The binder covers an exposed strand near the start of the target chain, together with neighboring loops that carry both hydrophobic and acidic side chains. The target is a multicopper oxidase domain-containing protein from Streptomyces, and the binder is a 63-residue minibinder with five strands.

Target sequence: MSAQARATLATVRSDGEPMRPAALPTAFAPVDDLGKEAVAGRKTVTFTENKAGTLFYINHKQFDHSRIDFRARLNTVEEWTIENDSDEVHSFHIHTNDFQVMRVNGKPQINYGLQDTADVPPRGTMVIRIRFLDYPGKTVLHCHILNHEDAGMMAVLQIDR

Starting binder: MRVRVFEERKSGRNKQVLQFTLKKGESETIEVDKGRTYVLVLEYVDPKTMEIYGPRVARLRAN

A model of the two together, with the target as the first chain:
């Protein structure tokens, strides 16, 4: 039985200095930096909506479970451009593979680790790097806003050996 | 103010485990798994461009 105990890390307040429950060294452990890796491939993911805001698309298509929309190789790093061609935020989410955000609207970003979800600003562009280290096979990526995913904003990714 | 919390991993493959935004005057207490080390990142997000500036970063152990 592995119930994980919880602890208070900190209390944070937006109009003052962050509060900490305990003092720790400020030195940081080395973190993976995908910006230093060779890029084996590039892809563009474009979020769009119909005029009514009721149907949602990736690369102008709705989800089709039998169609492979993107293909990548295991043990490679790719640089993907996530375009939001809509007037609302969309939340890029990818299963099984974590990424780092390199740029948002052309501005470089500082990374502190990996993430599987990131918001793309309205009418904006986000550039990420993904290392495909997990299992080969089919997985999905989608907007992490539930009704957008349900209304077609999902795509199939095939990861080959 | 955007708050992100990364769980520190020995591999250097730290993983974001929490994210939320605080408006001016708001407070939040962060709960995480006990006995692990986290990187807490506080960022200013420009509301017009969504660009991220001037982060404050702290490394904290959850006791």
């Amino acid at each position: 039985m592995s119930a994980q105990a919880r602890a208070t890390l900190a209390t944070v307040r937006s109009d003052g200095e962050p509060m900490r429950p305990a003092a720790l060294p400020t030195a940081f452990a080395p973190v993976d930096d995908l910006g230093k890796e060779a890029v084996a491939g590039r892809k563009t993911v474009t979020f769009t909506e119909n005029k009514a805001g009721t149907l949602f698309y990736i690369n102008h298509k709705q989800f089709d479970h039998s169609r492979i929309d993107f293909r990548a190789r295991l043990n490679t790093v790719e640089e993907w451009t996530i375009e939001n061609d809509s007037d609302e935020v969309h939340s890029f989410h990818i299963h099984t593979n974590d990424f780092q955000v390199m740029r948002v609207n052309g501005k470089p970003q500082i990374n502190y680790g990996l993430q599987d979800t990131a918001d793309v600003p309205p009418r904006g562009t986000m550039v990420i790097r993904i290392r495909f280290l997990d299992y080969p096979g089919k997985t999905v990526l989608h907007c992490h806003i539930l009704n957008h995913e349900d209304a077609g904003m999902m795509a199939v990714l095939q990861i080959d050996r | 103010m955007r708050v992100r919390v990364f769980e520190e991993r020995k591999s250097g493959r730290n993983k974001q485990v929490l994210q939320f935004t605080l408006k001016k005057g708001e407070s939040e207490t962060i709960e995480v798994d006990k006995g692990r080390t986290y990187v807490l990142v506080l960022e200013y997000v420009d509301p017009k461009t969504m660009e991220i500036y001037g982060p404050r970063v702290a490394r904290l152990r959850a006791n």

All structures and effects on binding are computed, and none has been tested experimentally. Each variant is built on the current lead, initially the starting binder, and compared with it. Edits always name binder residues.

## Variant 1: positions 25, 32 and 34

The edits p.Gly25Tyr, p.Val32Tyr and p.Lys34Tyr span strand 3 and the following loop. The original backbones bond to target Ser14, Ala7 and Gln4/Ala5, respectively, and the valine rests against target Leu9. The predicted consequence is weakened binding. Binder Tyr25 reaches target Asp15, but Tyr32 loses the leucine and Tyr34 the glutamine, losses that may outweigh the gain.

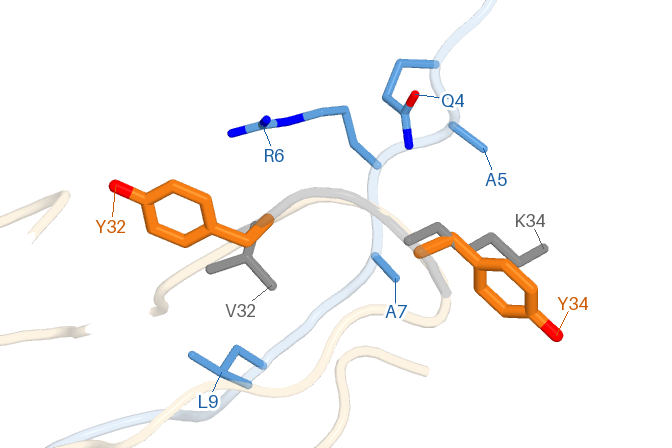
Edits p.Lys34Tyr and p.Val32Tyr, with old side chains gray, new ones orange, and target Gln4, Ala5, Ala7 and Leu9 blue. Throughout, dashed lines are the polar contacts of just the one model drawn; the text follows the consensus of the predictions, so the two can differ.

## Variant 2: positions 14 and 58

Here p.Asn14Asp changes a loop residue whose backbone pairs with target Leu114, and p.Ala58Glu changes a strand 5 residue grazing target Phe28. Predicted binding moves sharply downward. The variant cannot be placed reliably on the target, so its contacts are unknown. Added negative charge may be unwelcome near the target's acidic loops.

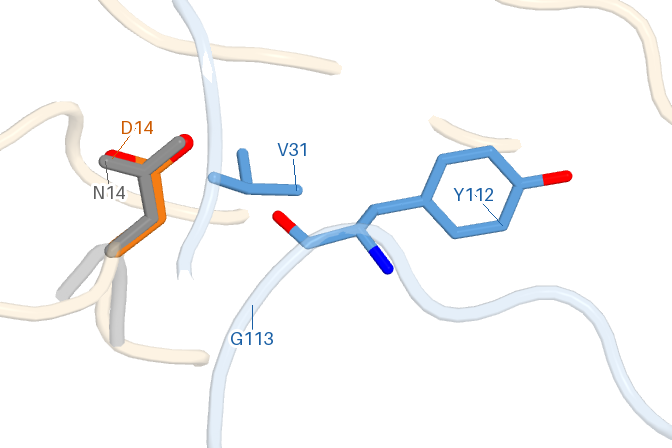
Edit p.Asn14Asp, overlaid on the earlier pose, near target Val31, Tyr112 and Gly113.

## Variant 3: positions 12 and 32

This variant combines p.Gly12Trp, in a loop bonded to the backbone of target Asp32, with p.Val32Trp, over target Leu9. The modelled interaction suffers. Binder Trp12 adds packing against target Pro30, Val31 and Asp32, while Trp32 loses the leucine, as tyrosine did. Large rings seem a poor fit at position 32, although neither edit is tested alone.

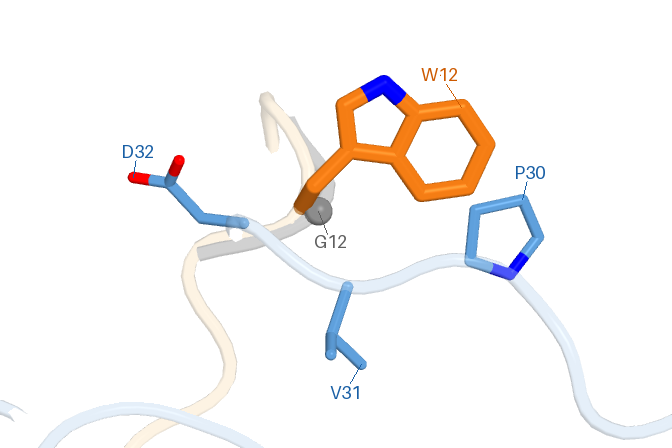
Edit p.Gly12Trp beside target Pro30, Val31 and Asp32.

## Variant 4: positions 38 and 60

The edits p.Tyr38Ile and p.Leu60Arg replace residues on strands 4 and 5 that both lean on target Leu9. Predicted affinity sinks below that of the current lead. Both replacements still reach the leucine, but binder Val32 no longer does, and binder Leu42 leaves target Val12. A smaller side chain and an added charge plausibly disturb this hydrophobic cluster.

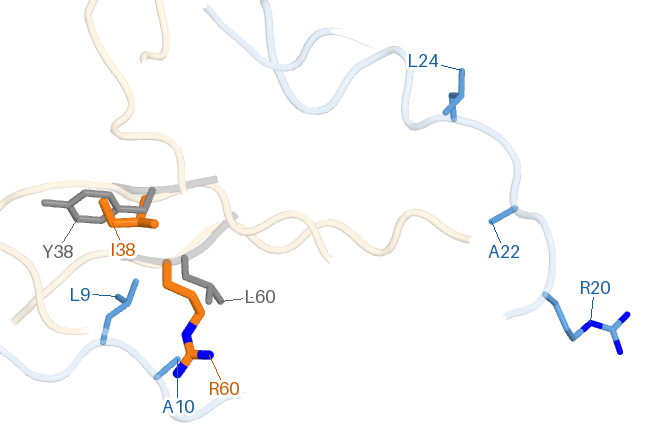
Edits p.Leu60Arg and p.Tyr38Ile near target Leu9, Ala10 and Ala22.

## Variant 5: positions 15, 31 and 32

The edits are p.Lys15Gln, p.Glu31Gln and p.Val32Ile. The lysine forms salt bridges with target Asp98 and Asp116, the glutamate bonds to the side chain and backbone of target Thr8, and the valine touches target Leu9. For binding, the combination is predicted to be detrimental. The salt bridges and the bond to the threonine's backbone disappear. These polar losses are the likelier cause, since binder Ile32 keeps the leucine contact and adds packing against target Ala7.

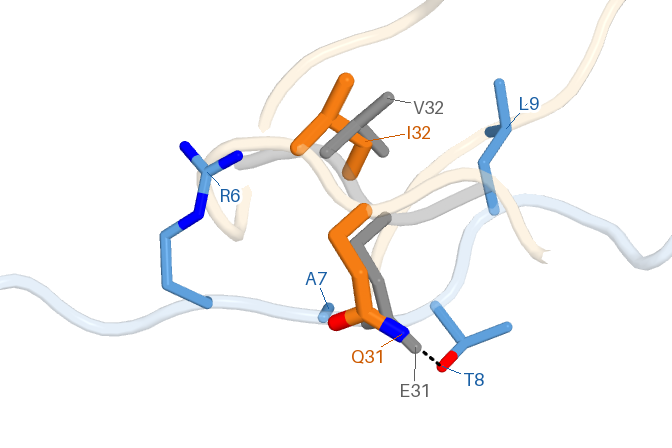
Edits p.Val32Ile and p.Glu31Gln along target Arg6, Ala7, Thr8 and Leu9.

## Variant 6: positions 30 and 58

In strand 3, p.Ile30Tyr replaces a residue that covers target Leu9 and pairs with the backbone there and at Ala10. It comes with p.Ala58Trp, at the fringe of target Phe28. Together they render the binder less potent in the prediction. Both positions keep their contacts, which leaves the decline unexplained.

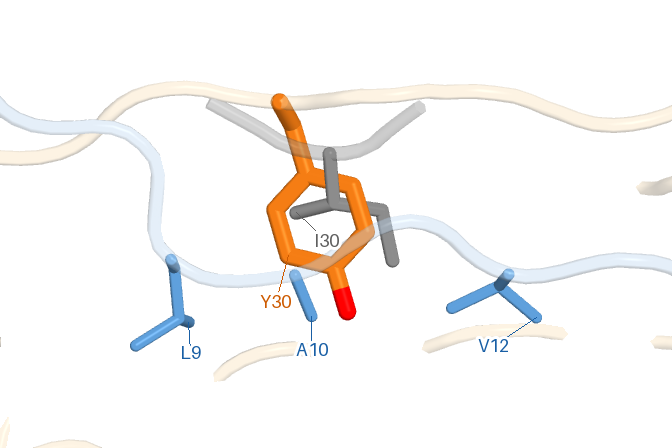
Edit p.Ile30Tyr beside target Leu9, Ala10 and Val12.

## Variant 7: positions 28, 36 and 57

This variant carries p.Glu28Arg, p.Arg36His and p.Val57Ile. Originally, position 28 pairs with the backbone of target Val12, position 36 bonds to target Gln4, and position 57 meets target Phe28 and Tyr112. The expected consequence is preserved binding, and the current lead stays. Binder His36 loses its bond, while the other replacements keep their partners. Position 28 probably tolerates charge reversal because it binds through its backbone.

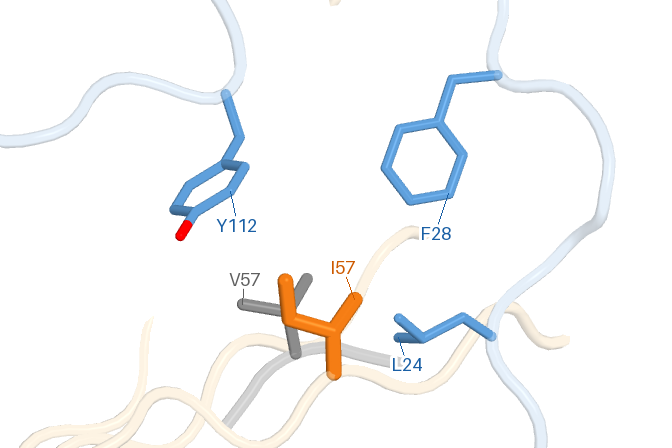
Edit p.Val57Ile among target Leu24, Phe28 and Tyr112.

## Variant 8: positions 4 and 6

On strand 1, p.Arg4Gln alters a residue skimming target Ile110, Tyr112 and Gln115, and p.Phe6Tyr alters a ring lying against target Tyr112 and Gly113. Computed binding shows no clear movement, and neither edit is kept. Binder Tyr6 retains the ring's contacts and binder Gln4 remains peripheral, suggesting that the added hydroxyl offers little.

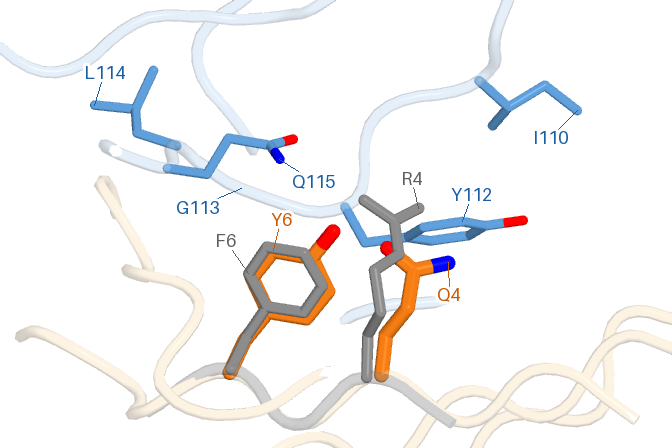
Edits p.Phe6Tyr and p.Arg4Gln near target Ile110, Tyr112, Gly113 and Gln115.

## Variant 9: positions 42 and 53

The edit p.Leu42Val shortens a strand 4 side chain touching target Val12, while p.Tyr53Phe changes a strand 5 residue with no stable partner. The modelled interaction is essentially unaffected, so the current lead stands. Binder Val42 only brushes its partner, but Phe53 finds target Pro21. The loss and gain may cancel.

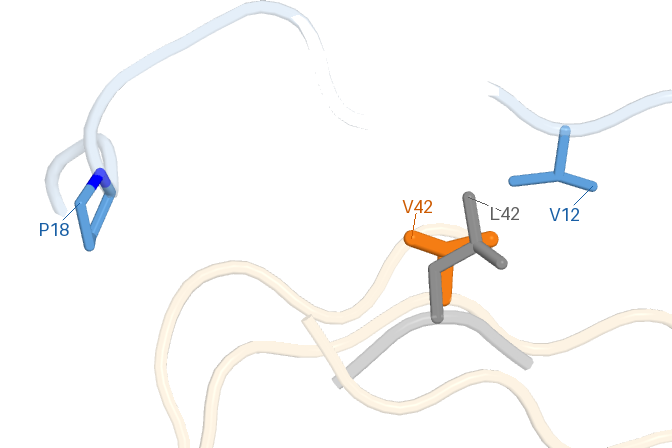
Edit p.Leu42Val near target Val12 and Pro18.

## Variant 10: positions 28 and 50

Here p.Glu28Gln, opposite the backbone of target Val12, joins p.Met50Val, in a loop resting on target Pro121. Predicted affinity stays about level with the current lead, which is retained. The backbone pairing persists, and the shorter binder Val50 scarcely reaches the proline. That contact alone apparently contributes little.

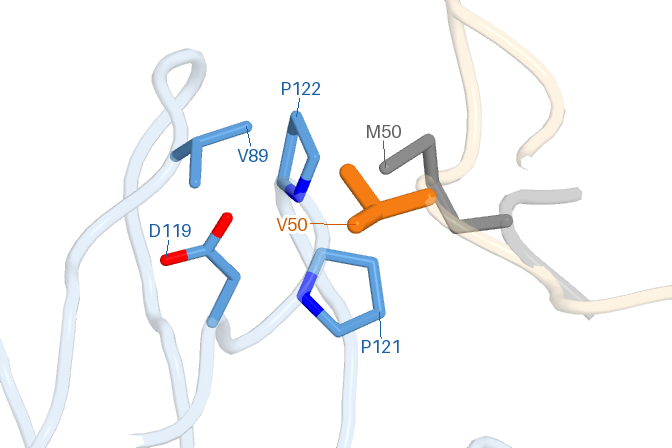
Edit p.Met50Val near target Val89, Asp119, Pro121 and Pro122.

## Variant 11: positions 12 and 28

The edits p.Gly12Asn and p.Glu28Tyr change residues whose backbones pair with target Asp32 and Val12, respectively. For binding, they are predicted to be neutral, and they are not carried forward. Both pairings survive, and binder Asn12 adds contact with target Pro30 and Val31. Packing lost elsewhere, at target Asp32, Thr8 and Val12, may offset this.

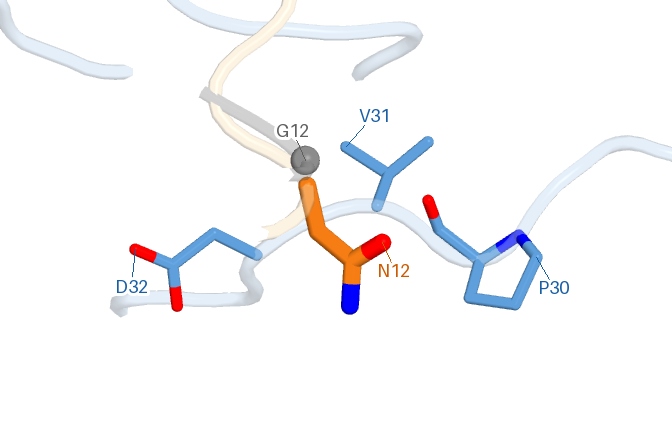
Edit p.Gly12Asn beside target Pro30, Val31 and Asp32.

## Variant 12: positions 6 and 61

The edit p.Phe6Trp enlarges the ring over target Tyr112 and Gly113, and p.Arg61Lys changes a residue at the margin of target Leu9. They render the binder neither more nor less potent in the prediction, leaving the current lead in place. Binder Trp6 extends to target Asn111, but binder Gly12 and Arg13 lose contacts with target Asp32, possibly an even trade.

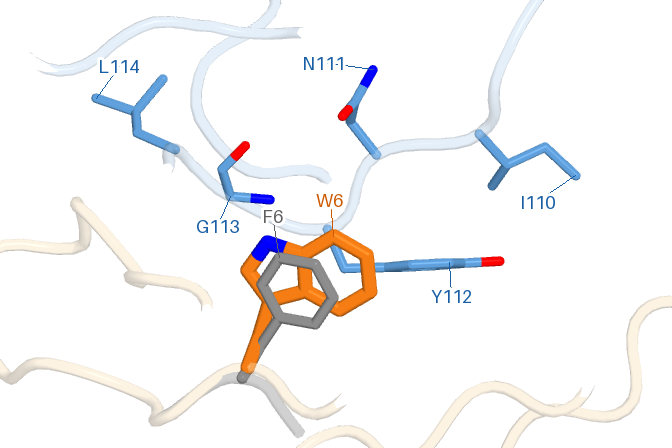
Edit p.Phe6Trp beside target Asn111, Tyr112 and Gly113.

## Variant 13: positions 6 and 55

This variant pairs p.Phe6Trp, again over target Tyr112 and Gly113, with p.Pro55Val, where the strand 5 proline lightly touches target Ile110 and Tyr112. The predicted consequence is strengthened binding, and this becomes the current lead. Binder Trp6 again adds target Asn111, while binder Val55 and Ile52 now settle against target Ile110. Valine suits a strand better than proline and may help present this hydrophobic face. The comparison with variant 12 points toward p.Pro55Val, though it could depend on the tryptophan.

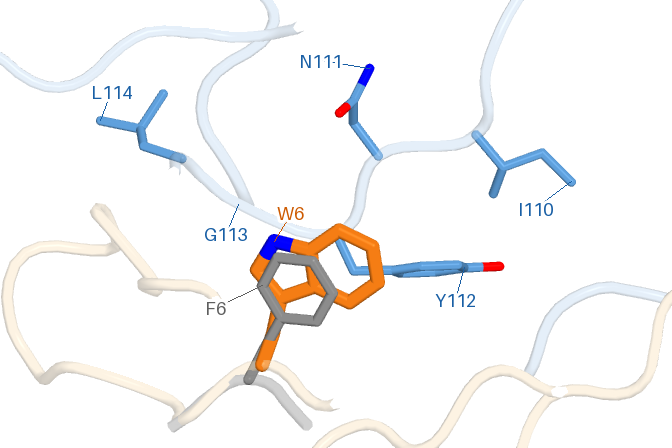
Edit p.Phe6Trp with the target segment from Ile110 to Leu114.

## Variant 14: positions 21, 28 and 50

The edits are p.Thr21Tyr, p.Glu28Gln and p.Met50Leu. In the current lead, the strand 2 threonine has no consistent partner, the glutamate pairs with the backbone of target Val12, and the methionine lies against target Val104. Predicted binding moves upward, and all three edits join the current lead.

Binder Tyr21 hydrogen-bonds to target Asp119, and Leu50 nestles against target Val89, Asp119 and Pro121. Tyrosine's length probably lets its hydroxyl reach the carboxylate, while leucine suits the largely nonpolar patch beside it. Either or both could explain the gain, whereas position 28 simply keeps its backbone pairing.

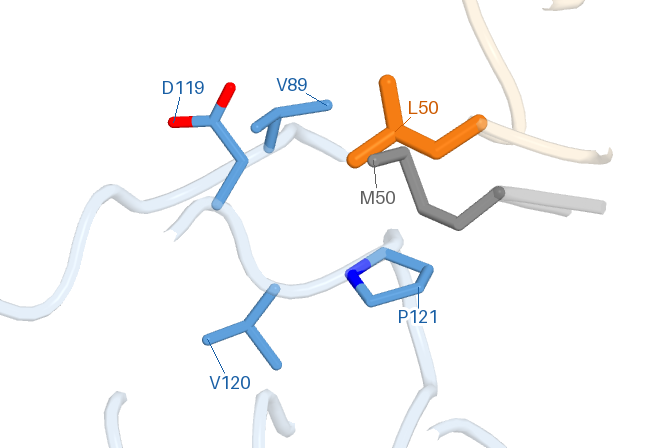
Edit p.Met50Leu, with the old binder overlaid on the new pose, near target Val89, Asp119, Val120 and Pro121.

## Variant 15: positions 1 and 2

At the start of strand 1, p.Met1Leu replaces a residue touching target Val12 and Ser14, and p.Arg2Lys replaces one just within reach of target Asp119. The modelled interaction suffers severely. Binder Lys2 gains a salt bridge to that aspartate, but binder Gln19 loses its hydrogen bond to it, and Leu1 loses the valine. The lysine may displace a useful partner, although these modest changes do not fully explain so large a drop.

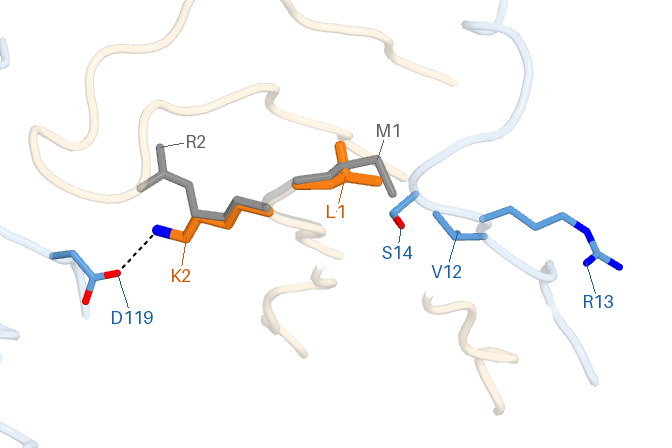
Edits p.Met1Leu and p.Arg2Lys near target Val12, Ser14 and Asp119.

## Variant 16: positions 33 and 34

The edits p.Asp33Tyr and p.Lys34Glu sit where strand 3 ends. The aspartate forms a salt bridge with target Arg6 and touches Gln4, while the lysine lies along target Gln4 to Ala7. Expected affinity sinks below that of the current lead. Binder Tyr33 contacts the arginine without pairing with its charge, and Glu34 loses target Gln4 and Arg6. The missing salt bridge is a plausible cause, though not an isolated one.

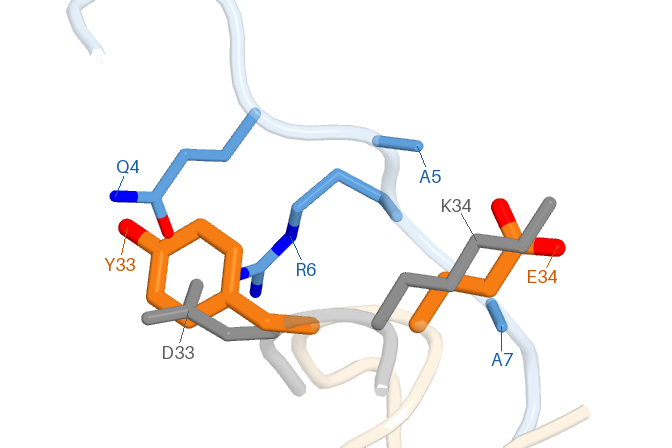
Edits p.Lys34Glu and p.Asp33Tyr along target Gln4, Ala5, Arg6 and Ala7.

## Variant 17: positions 26, 31 and 53

This variant combines p.Glu26Ile, p.Glu31Asp and p.Tyr53Pro. The original residues respectively pair with the backbone of target Ser14, grip target Thr8 and graze target Met19. For binding, the set is predicted to be detrimental. Binder Asp31 still bonds to the threonine's side chain but loses its packing there and the bond to its backbone, probably through shorter reach. The other positions keep their contacts, although proline could also strain strand 5.

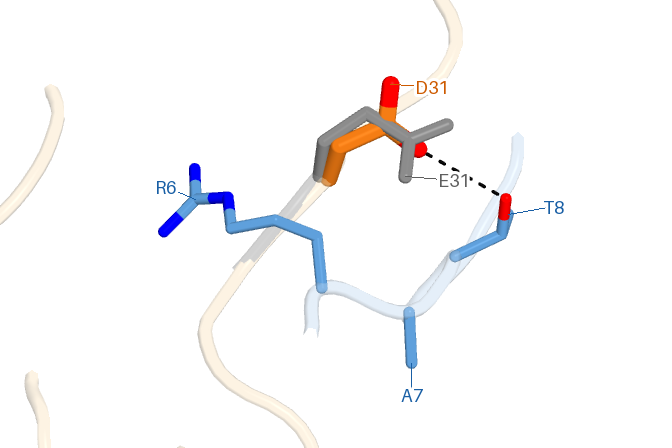
Edit p.Glu31Asp beside target Arg6, Ala7 and Thr8.

## The resulting design

Variant 14 is the best overall, with predicted binding far stronger than that of the starting binder. It carries p.Phe6Trp, p.Thr21Tyr, p.Glu28Gln, p.Met50Leu and p.Pro55Val.

Final binder: MRVRVWEERKSGRNKQVLQFYLKKGESQTIEVDKGRTYVLVLEYVDPKTLEIYGVRVARLRAN

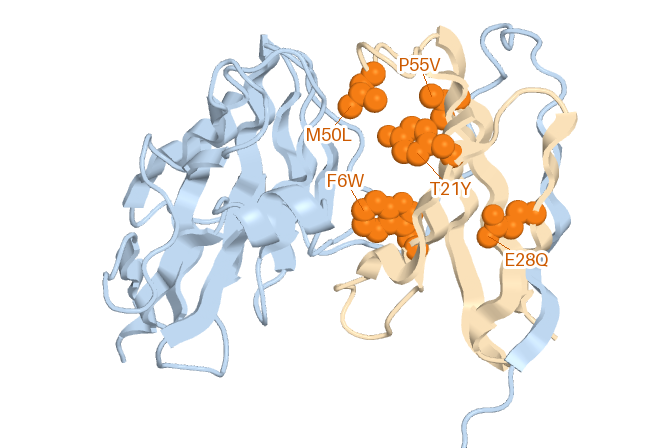
The final complex, with the target pale blue, the binder pale orange, and side chains that differ from the start as orange spheres.

The predictions favor a binder whose residues 25 to 34 run along target Ser14 to Gln4, held by backbone hydrogen bonds. Around that pairing, they favor binder Ile30, Val32, Tyr38 and Leu60 as a hydrophobic cover for target Leu9. The preferred polar partners are binder Glu31 for target Thr8, Asp33 for target Arg6, and Lys15 for target Asp98 and Asp116. Binder position 28 accepts varied side chains.

The predicted gains come with contacts away from that strand. They involve a large aromatic at binder position 6 together with valine at 55, facing target Ile110 to Gln115, and a long hydrogen-bond donor at 21 together with leucine at 50, around target Asp119.

Because the edits come in groups, individual warnings are inferences. The predictions argue against aromatics at binder positions 30 and 32, charge in the cluster around target Leu9, and shortening or neutralizing the charged partners above. They weigh most heavily against p.Asn14Asp with p.Ala58Glu, and p.Met1Leu with p.Arg2Lys.